# Reshaping a minibinder for an HTH hxlR-type protein

The target is an HTH hxlR-type domain-containing protein.

Target sequence: MDEKKLEKNTSPENYTDGDSFFSCHVELANKSISGKWKILILYRLSLQPIKRYTELRKELGSISEKVLSNQLKDLENDGLVYRTVYPVVPPKVEYSLTENGKGIIPVIIALRNFGCFLKHRS

Starting minibinder sequence: SNLTKEEKEEKIAEIREDIKILTEETLYIIKNLGLSEGSARMARDALKYMIKLMNQEIEKLQQ

Predicted starting complex, target first:
């Protein structure tokens, strides 16, 4: 989250700044988790609190290394995951949820539940 | 609906199985991840709502 934009968004008048036609809290949340992979990564981390990079890549299947690395970097920059690098040979990299990342898990669960509804809706 | 009685029963069984799986998974996540009391409550409430919606789908199939 941009600290400058957050300060401007402390009043109703700042919700409609000049660079955005629609600026709202849902849009801000969506920027943090949008795309195919971020929700799946967060979901996997909710099932196992610490995962190695290689485990995530294997579990996500067809994701390329470049895409996975970029997604994880975005999640780290957004403060949702920790990245821990252990200085061993070969290097070991692990990911886990931050407290903010844990806070989003009920939203991920609700999304999963909606998927179940879509599967079974008449 | 043009589903047979057997097809309706099969769909109902699938819904009940998914409710069971999602319930078990949700409770596992709450426990294993150590969610705060507020976050755990949100997750349980979302589960309860999902079960309500799925039971409504079962009721439609039974009509």
């Amino acid at each position: 989250m941009d600290e400058k934009k957050l300060e401007k968004n402390t009043s109703p008048e700042n919700y409609t700044d000049g660079d955005s036609f629609f600026s709202c809290h849902v849009e801000l949340a969506n920027k943090s988790i949008s795309g195919k992979w971020k929700i799946l990564i967060l979901y996997r981390l909710s099932l196992q609190p610490i995962k190695r990079y290689t485990e995530l890549r294997k579990e996500l299947g067809s994701i390329s290394e470049k895409v996975l690395s970029n997604q994880l970097k975005d999640l780290e920059n957004d403060g949702l995951v920790y990245r821990t690098v252990y200085p061993v040979v070969p290097p070991k990299v692990e990911y886990s949820l931050t407290e903010n990342g844990k806070g989003i898990i009920p939203v991920i669960i609700a999304l999963r539940n909606f998927g179940c509804f879509l599967k079974h809706r008449s | 609906s043009n589903l047979t009685k057997e097809e309706k029963e099969e769909k109902i069984a699938e819904i009940r199985e998914d409710i069971k799986i999602l319930t078990e998974e949700t409770l596992y996540i709450i426990k294993n991840l150590g969610l705060s009391e507020g976050s755990a409550r949100m997750a349980r409430d979302a589960l309860k709502y999902m079960i309500k919606l799925m039971n409504q789908e079962i009721e439609k199939l039974q009509q």

All structures and outcomes here are a structural model's predictions, plausible but untested by experiment.

## Step 1: M50F

The M50F variant is predicted to bind more tightly than the starting design. In the binder's second helix, M50 rests against target N113. Phenylalanine keeps that contact and also reaches target C116, which binder M54 gives up. A broad, rigid ring probably fills this spot better than flexible methionine. This variant becomes the parent, the design that further replacements build on.

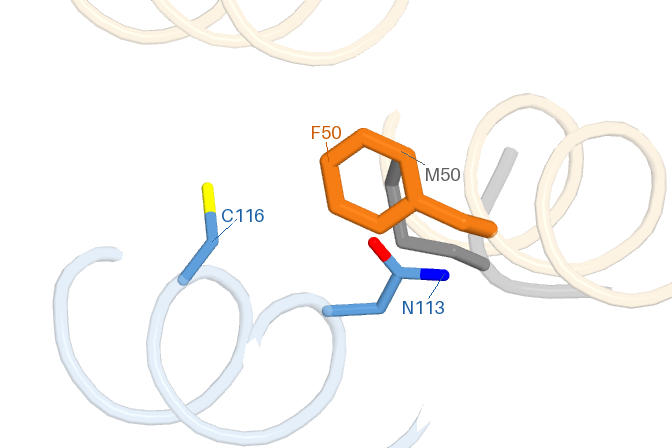
M50F beside target N113 and C116, with the old side chain gray, the new one orange and target residues blue. Only one of the repeated predictions is pictured each time, with dashes for its possible hydrogen bonds; the text goes by what most predictions agree on, which may be fewer bonds.

## Step 2: D18Y+T26W

With D18Y+T26W, predicted binding gets far worse. In the parent's first helix, D18 forms a salt bridge with target K119 and a hydrogen bond to H120, while binder T26 hydrogen-bonds to target R112. With bulky aromatics at both sites, the binder cannot be placed reliably. Lost polar bonds or crowding could be responsible.

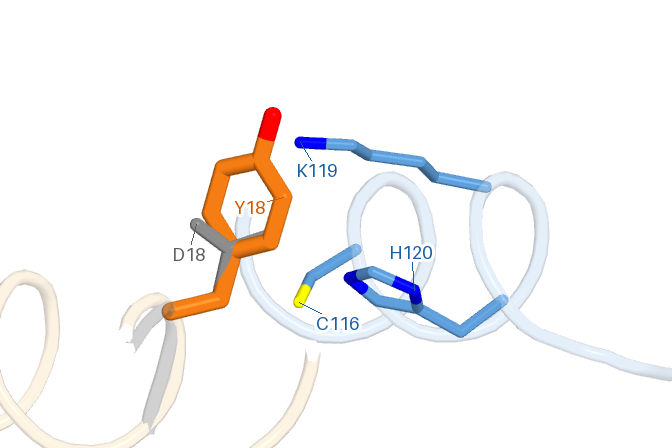
D18Y, laid onto the parent's pose, with target C116, K119 and H120.

## Step 3: I15K+L53H

The I15K+L53H mutant has diminished binding in the model. Binder position 15 still touches target H120, and position 53 still touches target F117, but both side chains are now more polar and may suit those rings less well. Binder E57 also loses its hydrogen bond to the backbone of target S122.

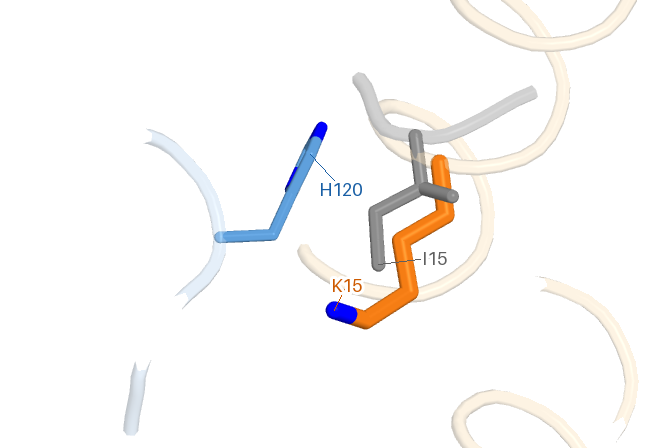
I15K next to target H120.

## Step 4: L22F+A46I+Q62K

L22F+A46I+Q62K gives a binder expected to be on par with the parent. F22 lies against target R112 and C116 as leucine did, I46 reaches target P106 and A110, and position 62 stays out of the interface. The added bulk brings no net gain, so the parent stays.

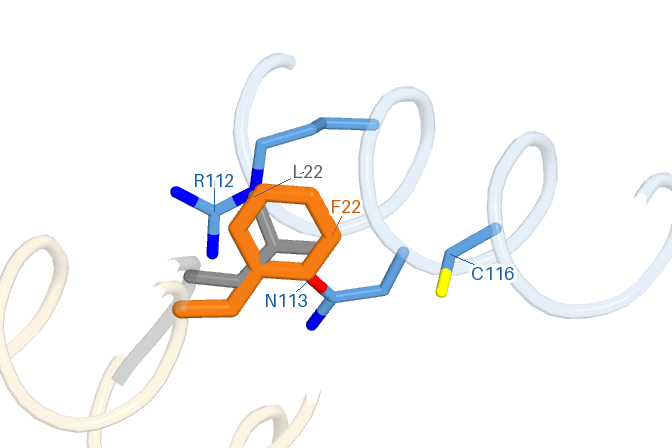
L22F with target R112, N113 and C116.

## Step 5: L35Y

The L35Y variant is modelled as binding less tightly than the parent. In the binder's loop, L35 leans on target K102. Tyrosine adds a hydrogen bond to that residue's backbone and reaches target P106. However, binder L33 loses its backbone hydrogen bond to K102 and binder S39 leaves P106, so the ring may gain its contacts at its neighbors' expense.

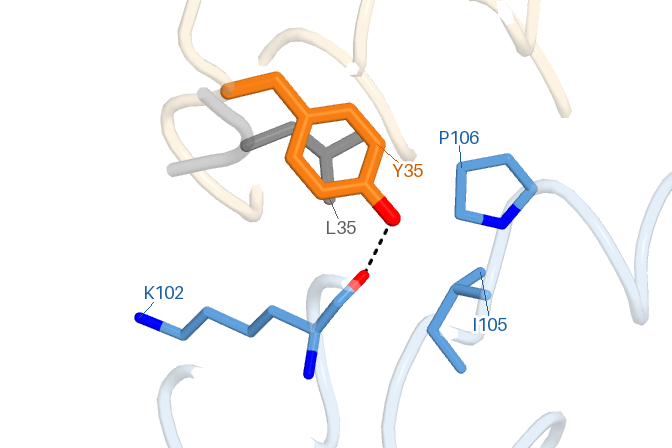
L35Y with target K102, I105 and P106.

## Step 6: T26Y

When it comes to T26Y, computed binding falls sharply. Threonine's hydroxyl bonds to target R112, whereas the tyrosine variant finds no dependable placement. Tyrosine has a hydroxyl too, but at the far end of a ring that probably does not fit. This suggests that T26W alone could account for step 2.

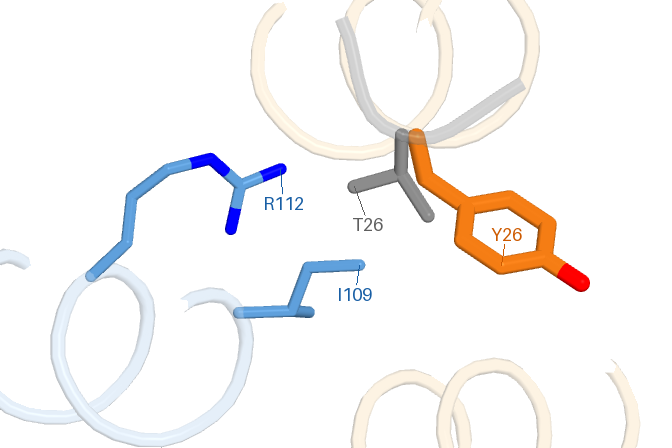
T26Y near target I109 and R112.

## Step 7: E25W+L33K

In the E25W+L33K mutant, predicted binding is greatly diminished. The parent's E25 hydrogen-bonds to target Y43, and its L33 nestles among target S46, P49, L97, K102 and I105. The variant's position on the target is too uncertain to interpret. Burying a charge in that largely nonpolar pocket could be costly, as could trading glutamate for tryptophan.

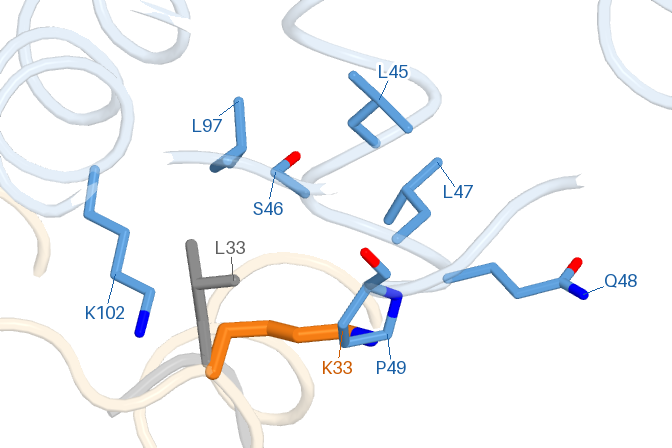
L33K, laid onto the parent's pose, with target residues including S46, P49, L97 and K102.

## Step 8: S39D

S39D in the binder is predicted to match the parent. Serine and aspartate both touch target P106, and nothing else shifts. This spot, early in the second helix, seems to tolerate a charge without profiting from it. The replacement is not kept.

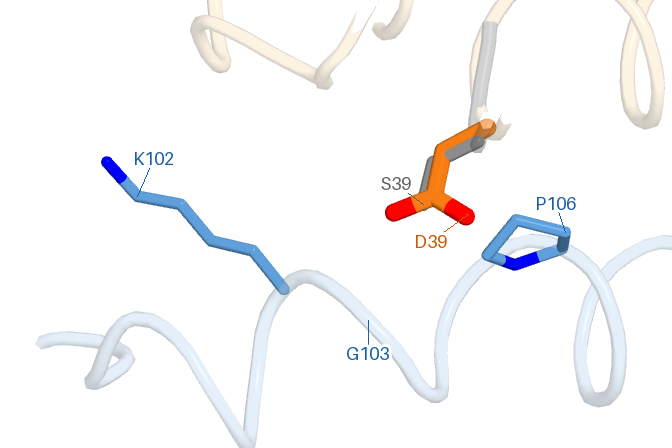
S39D with target K102, G103 and P106.

## Step 9: E14V+L22P+L35Y

The modelled complex with the E14V+L22P+L35Y variant is far weaker than the parent's. V14 settles against target H120, P22 keeps target R112 but loses C116, and Y35 repeats its contacts from step 5. Proline lacks the backbone hydrogen a helix needs, so it may add strain to an already unfavorable loop replacement.

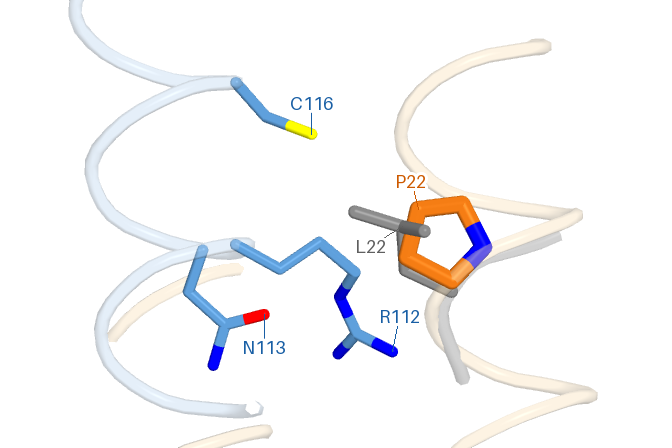
L22P with target R112, N113 and C116.

## Step 10: D18W+L22W

With D18W+L22W, predicted binding stays about where it was. W18 gives up the salt bridge to target K119 and the hydrogen bond to H120, but lies against C116 and H120. Binder W22 retains leucine's partners. The large rings, along with a new hydrogen bond from binder E14 to target H120, may offset the losses. The parent is unchanged.

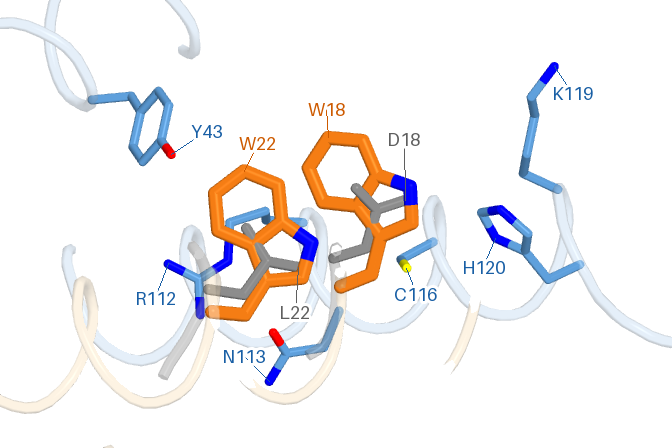
D18W+L22W with target residues including R112, C116, K119 and H120.

## Step 11: F50Y

The F50Y mutant shows reduced binding in the model. The ring stays on target N113 but exchanges C116 for F117. Since the only chemical difference is a hydroxyl, and it finds no hydrogen-bond partner on the target, the cost may come from partly burying an unsatisfied polar group.

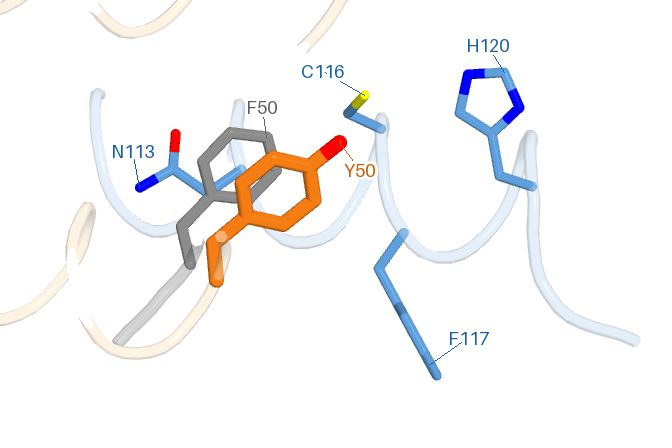
F50Y among target N113, C116, F117 and H120.

## Step 12: L22A+A43L

L22A+A43L is expected to make a far poorer binder than the parent. A22 loses target C116 and only grazes R112. Binder L43 presses on target P106 and I109, which alanine merely brushed, while binder L33 loses target L97. A gap at one site and extra bulk at the other may unseat the helices.

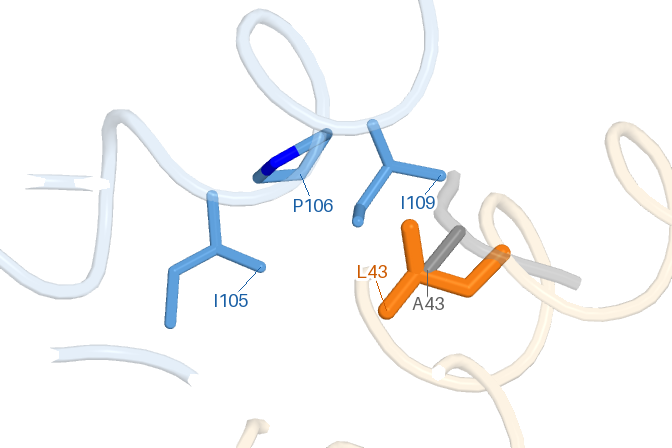
A43L facing target I105, P106 and I109.

## Step 13: S39N+A46S+Y49F

The S39N+A46S+Y49F variant is predicted to bind more tightly than the parent. Binder A46 hardly met target N113, but serine hydrogen-bonds to it and touches target A110. N39 stays on target P106, and position 49 remains without a steady partner. Binder F50 also shifts from target C116 to F114 and F117.

The new hydrogen bond is an appealing explanation, though no variant tests it alone. All three replacements carry forward.

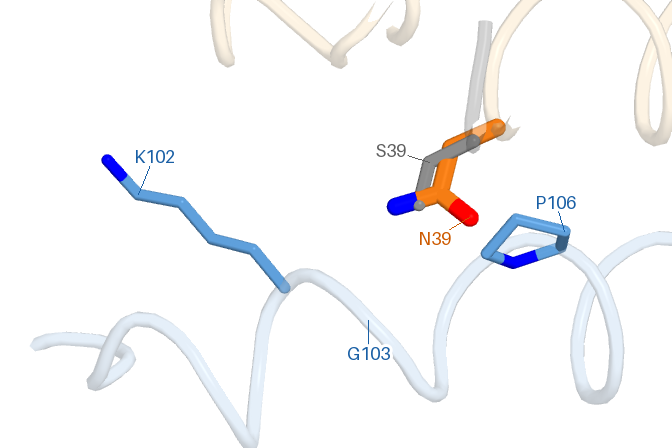
S39N with target K102, G103 and P106.

## Step 14: L22F+L33Q+L47Y

For L22F+L33Q+L47Y, computed binding gets worse. Q33 hydrogen-bonds to the backbone of target L45 and S46, but loses leucine's contacts with target P49 and L97. Binder F22 still covers target R112 and C116, and binder position 47 stays marginal. Because F22 appeared tolerable in step 4, lost nonpolar packing at position 33 is a reasonable suspect.

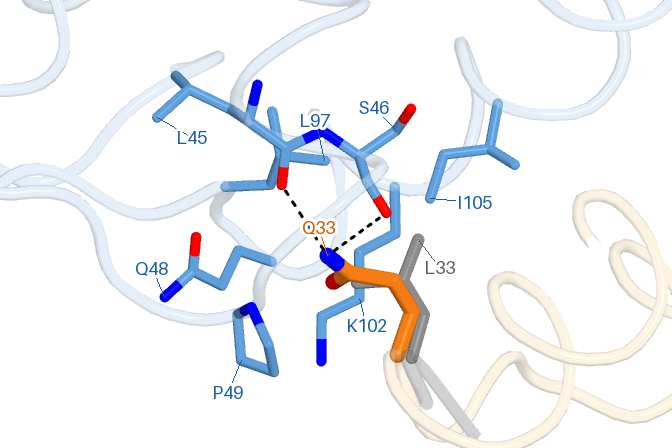
L33Q with target residues including L45, S46, P49, L97 and I105.

## Step 15: L22Y+A43E

The L22Y+A43E mutant has sharply diminished predicted binding. Y22 keeps target R112 and C116 but loses N113 and the backbone hydrogen bond to R112. Binder E43 pushes against target P106, and binder N39 loses its contact there. A long, charged side chain probably suits this nonpolar surface poorly, although tyrosine may share the blame.

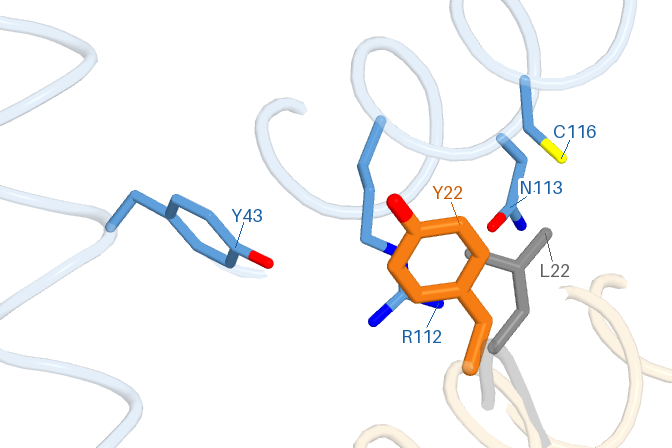
L22Y with target Y43, R112, N113 and C116.

## Step 16: L22Y+A43I+E57I

L22Y+A43I+E57I yields what is predicted to be a poorer binder than the parent. Y22 behaves as before, and I43 meets target P106. Binder position 57 trades its hydrogen bonds to target S122 for packing against F117 and H120, while binder I29 loses target Y43 and I109. Crowding at 43 and lost polar bonds at 57 are both plausible causes.

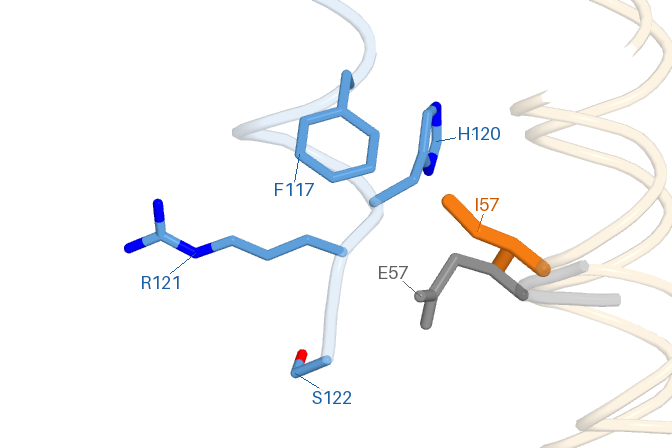
E57I with target F117, H120, R121 and S122.

## Step 17: D18L+F50H

The D18L+F50H variant binds far less tightly than the parent in the model. L18 touches target H120 but can form neither the hydrogen bond to it nor the salt bridge to K119. The smaller, more polar H50 loses target F117, as does binder M54. Weakening two neighboring patches together may explain the size of the drop.

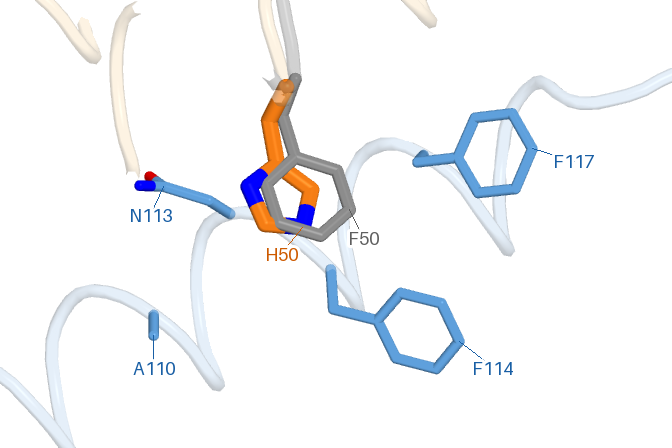
F50H with target A110, N113, F114 and F117.

## Step 18: L27E+Y28S

With L27E+Y28S, predicted binding gets better, and both replacements are kept. Neither new residue makes steady contact with the target, and Y28's contact with target L47 disappears. Elsewhere, binder E25 settles against target Y43 and binder A43 against target I109, while other contacts fade. These shifts do not clearly explain the gain, though polar side chains may simply suit these positions better.

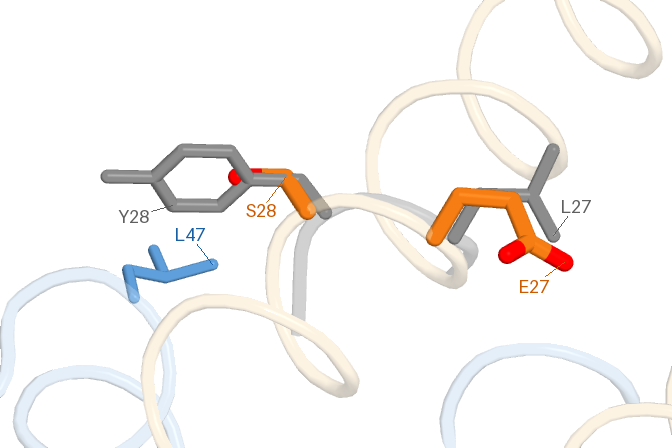
L27E+Y28S with target L47.

## What this target wants from a binder

The best design carries L27E+Y28S+S39N+A46S+Y49F+M50F. It has a confidently modelled interface and is predicted to bind far better than the starting design.

Final sequence: SNLTKEEKEEKIAEIREDIKILTEETESIIKNLGLSEGNARMARDSLKFFIKLMNQEIEKLQQ

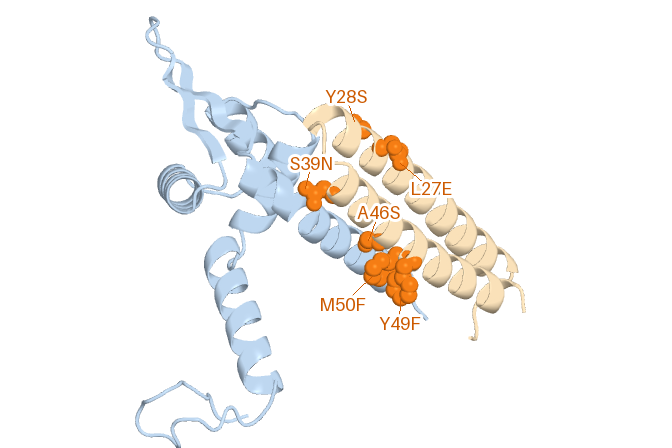
The final complex, with the target pale blue, the binder pale orange and the replaced side chains as orange spheres.

The predictions favor a nonpolar core shared between the binder's helices. The clearest preference is phenylalanine at position 50, against target N113, F114 and F117, where both methionine and tyrosine fare worse. Leucine at 33 fills the pocket by target L97 and I105. Binder I29, M42, L53 and M54 extend the packing across target I109, P106 and F117. Position 22 appears to need a sizeable hydrophobic side chain over target R112 and C116.

Around that core, the favored design pairs binder D18 with target K119 and H120, E25 with target Y43 and R112, T26 with target R112, S46 with target N113, and E57 with target S122. It also keeps a small alanine at binder position 43 and polar residues at 27 and 28.

The predictions argue most directly against a large aromatic at binder position 26 and tyrosine at 35 or 50. With less certainty, because the replacements came in combination, they also disfavor proline or alanine at 22, polar side chains at 33 and larger residues at 43. A new contact alone is no sign of progress, since several poorer variants gain one while losing others.